User: The target is thioredoxin-like protein YusE from Paenibacillaceae.

Target sequence: MNTKQSKITELNEKQLHALANIDIGKAAVLFTTPFCGTCKVALKMLEIVAETNVPYHLYQANINFTPFFREHWQIKSIPALVIIENGSIAKTIYAMRSVADLYEQLT

Starting minibinder: MKKKLTKKEKKKLLKIFRKIFRRYMSKDSFDFFVDDFEEEEDDDEILDYALFVFELILKKLNQ

All structures and binding outcomes here are computed predictions, not assay results.

The first variant carries Y24→F, D36→L and K59→R. On the target, the binder's Y24 grazes I22, its D36 forms a salt bridge with K14, and its K59 rests against I24 and H57 while hydrogen-bonding to Y59. Is this variant predicted to bind more strongly?

Advisor: No, about equally, so the start remains the working design. R59 keeps the lysine's contacts, F24 brushes target N21 and I22, and L36 lies against target K14 without the salt bridge, which may therefore be dispensable.

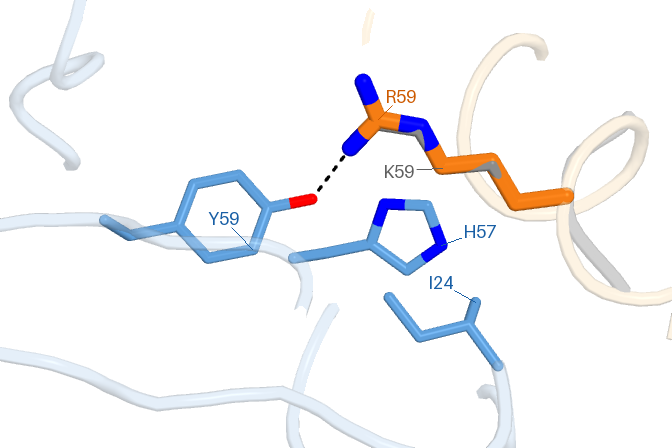
K59→R beside target I24, H57 and Y59, with the old side chain gray, the new one orange and target residues blue. These views use one predicted model apiece and draw its polar contacts as dashes; the description keeps to bonds found in a majority of the models.

User: Binder S29, in helix 2, just reaches target N21. Is predicted binding better, worse or the same with S29→G?

Advisor: Far better, and this becomes the working design. Glycine itself hardly meets the target, but binder S26 now settles against target N21 with hydrogen bonds, including one between backbones. Binder K59 loses its bond to target Y59. Removing the side chain probably lets the neighboring loop approach N21.

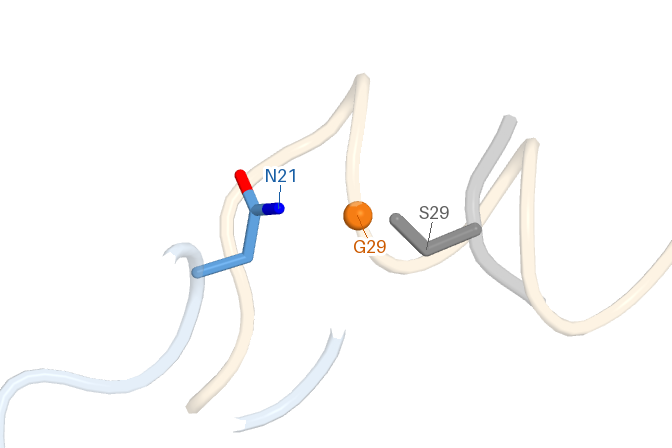
S29→G beside target N21.

User: The binder's M25 contacts target A18 and I22, F32 contacts target K14 and H17, and K59 contacts target I24 and H57. Should I expect M25→N, F32→T and K59→R to boost binding?

Advisor: No, expect a steep decline. N25 and T32 make no lasting contact, and binder S26 releases target N21, although R59 hydrogen-bonds to target H57 and Y59. Lost hydrophobic packing is the likely cause, but no single mutation can be blamed.

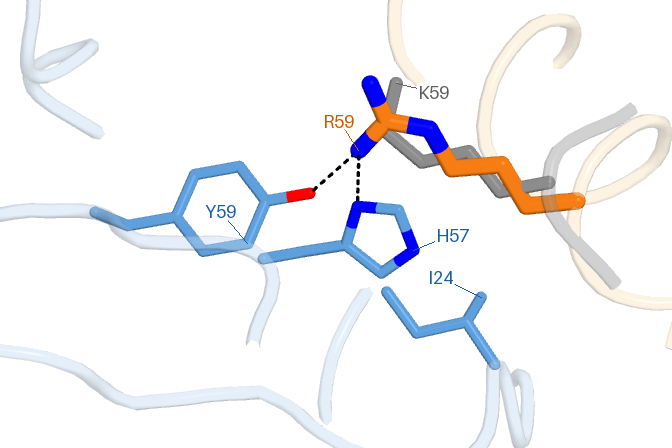
K59→R beside target I24, H57 and Y59.

User: Next come R23→P, S26→T and K59→I. In the binder's loop, R23 has no stable contact and S26 holds target N21; in helix 3, K59 meets target I24 and H57. Is the predicted effect on affinity positive, negative or null?

Advisor: Positive, and all three join the working design. T26 and I59 retain those contacts, P23 makes none, and binder Q63 shifts its hydrogen bond from the backbone of target D23 to that of I24. Proline and threonine may steady the loop, and isoleucine may suit the nonpolar I24, but their contributions cannot be separated.

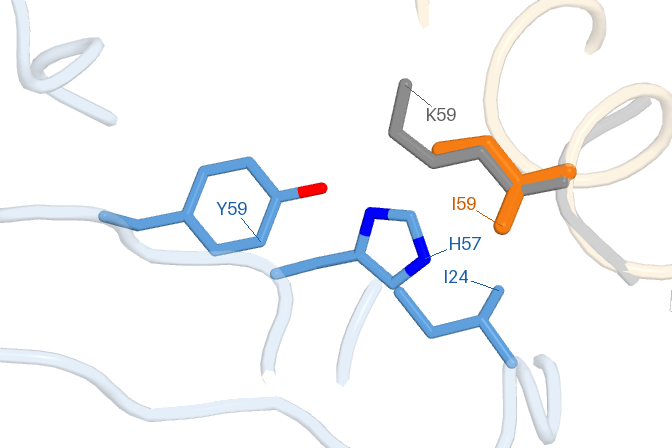
K59→I beside target I24, H57 and Y59.

User: Binder E55, in helix 3, has no lasting target contact. Is E55→K likely to strengthen binding?

Advisor: No, it is predicted to be neutral and is not kept. Binder M25 loses contact with target A18, but the lysine stays off the target, probably explaining why the charge reversal matters little.

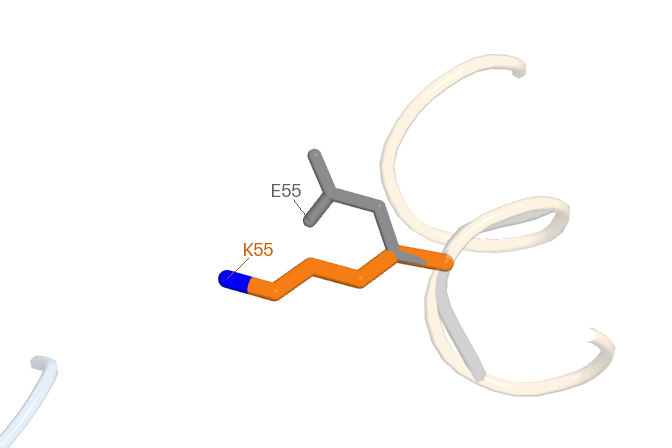
E55→K, with no target residue near enough to draw.

User: Binder F33 and V34, in helix 2, make no stable target contact, while V53 grazes target A18 and I22. Following F33→H, V34→A and V53→I, how does binding compare?

Advisor: It is predicted to be much worse than the working design's. The mutated positions contact the target no differently, yet the binder shifts, loosening T26's hold on target N21. The mutations may disturb the binder's internal packing.

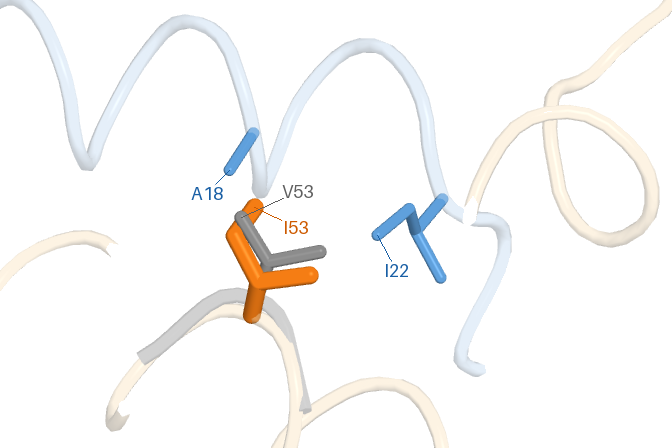
V53→I beside target A18 and I22.

User: Does F33→H alone, replacing that noncontacting phenylalanine, give a stronger binder?

Advisor: No, a far weaker one in the prediction. H33 reaches target H17 and binder E41 pairs with target K14, but K14 loses its packing with binder F32 and its salt bridge with binder D36. Phenylalanine probably supports helix 2 in a way the more polar histidine cannot.

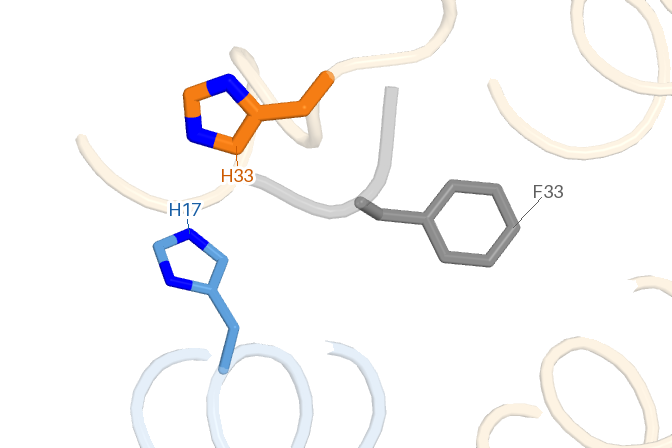
F33→H beside target H17, with the old binder laid onto the new pose.

User: Binder Y49, in helix 3, lies against target K14 and hydrogen-bonds to its backbone. Is Y49→T better, worse or the same?

Advisor: About the same in modelled binding, so Y49 stays. Threonine only brushes K14, while binder F52 gains contact with target Y59. Neither the ring nor its hydrogen bond seems essential.

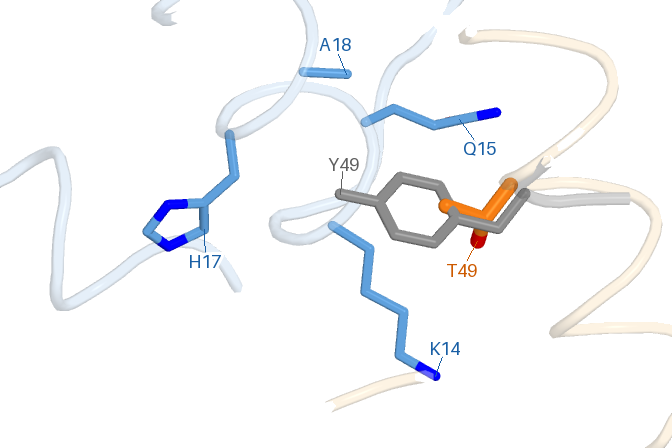
Y49→T beside target K14, Q15, H17 and A18.

User: Should I expect a boost from V53→I alone, where valine skims target A18 and I22?

Advisor: No, expect no change. Isoleucine touches both just as lightly, so the extra carbon apparently fits without adding anything useful.

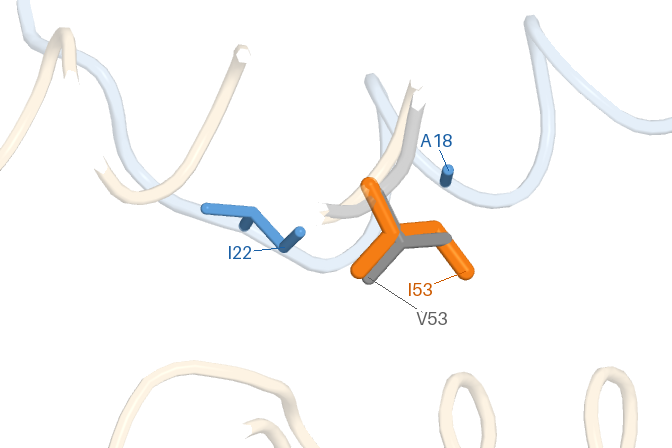
V53→I beside target A18 and I22.

User: Binder T26 nestles against target N21 and hydrogen-bonds to it. Is the effect of T26→D on affinity positive, negative or null?

Advisor: Strongly negative, as computed. Aspartate loses the hydrogen bonds, even the one between backbones, and scarcely reaches N21. A charged group may be too costly to tuck into this close contact.

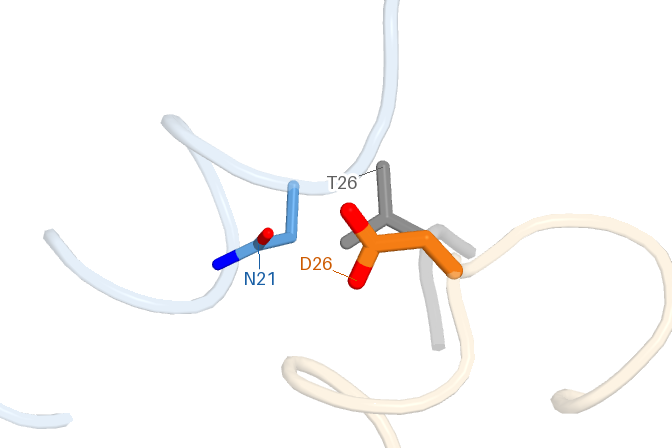
T26→D beside target N21.

User: Binder F33 sits off the target, Y49 holds target K14, and V53 grazes target A18 and I22. Are F33→H, Y49→T and V53→I together likely to strengthen binding?

Advisor: No, they are predicted to weaken it greatly. T49 and I53 lie against target K14 and A18 respectively, but binder F32 leaves target H17. F33→H is the likeliest cause, since the other mutations are each neutral alone.

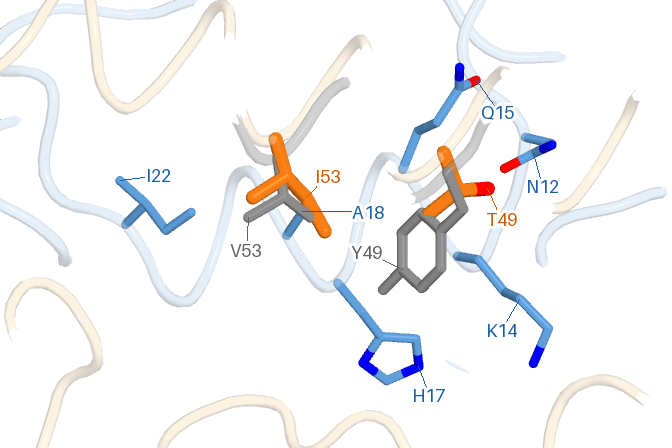
Y49→T and V53→I beside target N12, K14, Q15, H17, A18 and I22.

User: Of binder F33, V34 and Y49, only Y49 engages the target, at K14. Following F33→H, V34→A and Y49→T, how does the variant compare?

Advisor: It is predicted to bind far worse. T49 still meets K14, but binder T26 loses its whole grip on target N21. F33→H could again account for the decline; the share of V34→A is unknown.

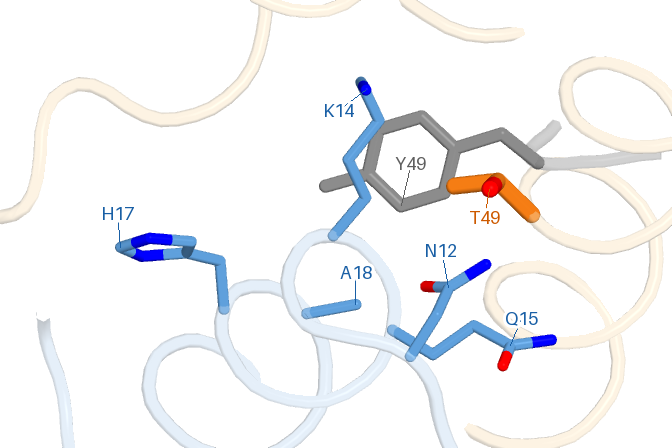
Y49→T beside target N12, K14, Q15, H17 and A18.

User: Binder T26 holds target N21, L56 sits among target A18, L19, I22 and I24, and K60 hydrogen-bonds to target D23's backbone. Is the variant with T26→Q, L56→Y and K60→D a stronger binder?

Advisor: No, it is predicted to be far weaker, with no reliable placement from which to read contacts. Tyrosine might crowd the hydrophobic patch, aspartate might repel D23, and glutamine might unsettle the loop, but these are guesses.

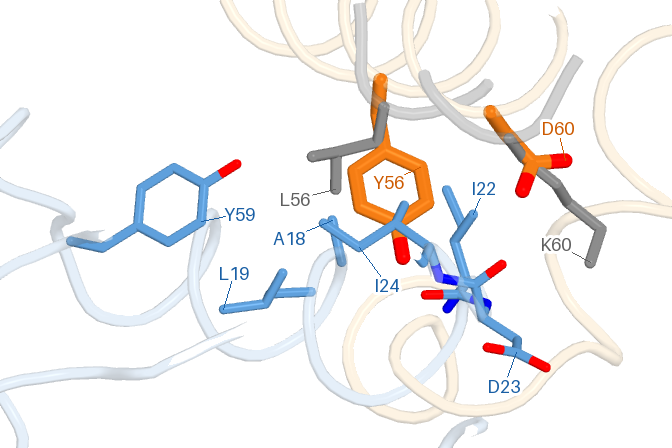
L56→Y and K60→D, laid onto the earlier design's pose, beside target A18, L19, I22, D23, I24 and Y59.

User: Binder D28 brushes target N21, D36 forms a salt bridge with target K14, and E55 has no steady partner on the target. Are D28→E, D36→E and E55→K together better, worse or the same?

Advisor: The same, by prediction. E28 still brushes N21 and K55 stays clear. E36 touches K14 without a salt bridge, and binder Y49 loses its hydrogen bond there, suggesting that neither interaction is critical.

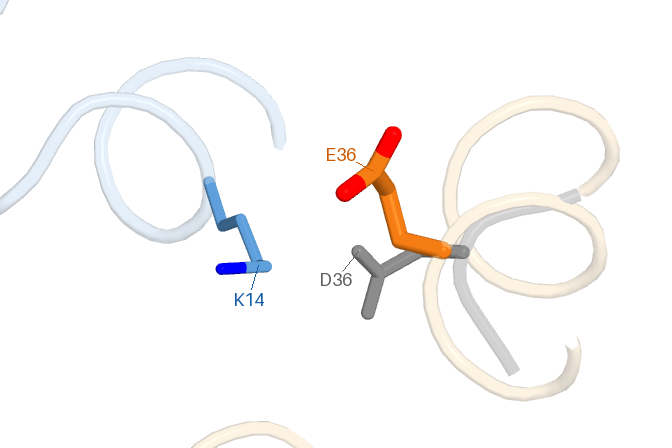
D36→E beside target K14.

User: Should I expect Y49→K, replacing the tyrosine against target K14, to boost binding?

Advisor: No, expect a decline. The new lysine hardly reaches K14, and binder E40 loses its salt bridge to that residue. Since threonine is tolerated here, repulsion between positive charges is a likelier cause than the missing ring.

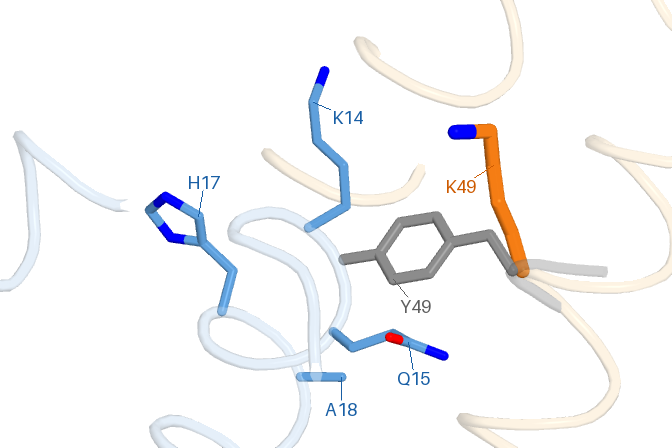
Y49→K beside target K14, Q15, H17 and A18.

User: Binder V53 lightly touches target A18 and I22. Is the predicted effect of V53→F positive, negative or null?

Advisor: Sharply negative. Phenylalanine presses against both, but binder M25 loses those same partners and T26 loses its backbone bond to target N21. The ring seems to push the loop aside, where the smaller isoleucine fits.

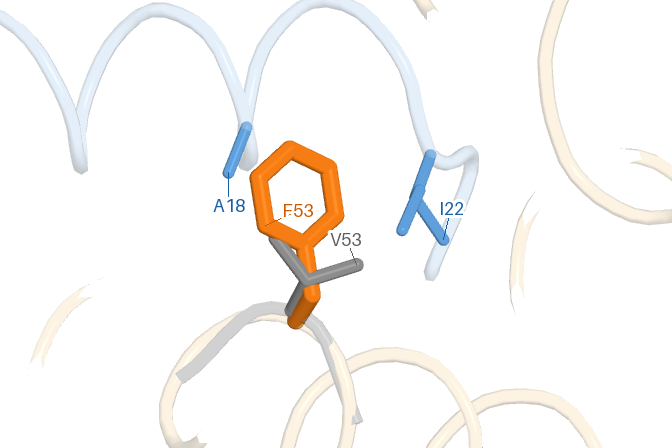
V53→F beside target A18 and I22.

User: Is D36→E alone, at the salt bridge with target K14, likely to strengthen binding?

Advisor: No, the prediction is neutral. Glutamate rests against K14 without the bridge, as leucine does, so this particular charge pair probably contributes little.

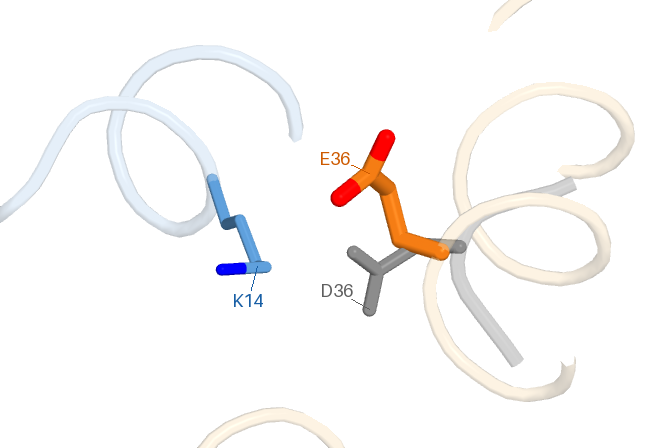
D36→E beside target K14.

User: Which design comes out best, and what does this target want from a binder?

Advisor: The working design with R23→P, S26→T, S29→G and K59→I, which is predicted to bind far better than the start and has a confidently modelled interface.

Final sequence: MKKKLTKKEKKKLLKIFRKIFRPYMTKDGFDFFVDDFEEEEDDDEILDYALFVFELILIKLNQ

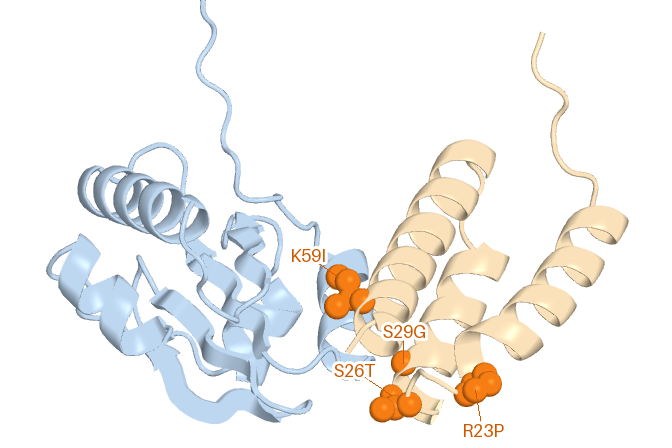
The final complex, with the target pale blue, the binder pale orange and side chains that differ from the start as orange spheres.

The predictions favor a binder loop that hydrogen-bonds to target N21, with serine or threonine at position 26 and glycine nearby at 29. They also favor hydrophobic cover from the binder: M25 on target A18 and I22, F32 on target K14 and H17, F52 on target L11, Q15 and A18, L56 on target A18, L19, I22 and I24, and I59 on target I24 and H57. Binder K60 and Q63 add hydrogen bonds to the target's loop backbone.

Binder D36, E40 and Y49 surround target K14, with some latitude at 36 and 49. Binder F33 is best retained, although it makes no steady target contact. In the binder, the predictions argue against aspartate at 26, histidine at 33, a positive charge at 49 and a bulky ring at 53.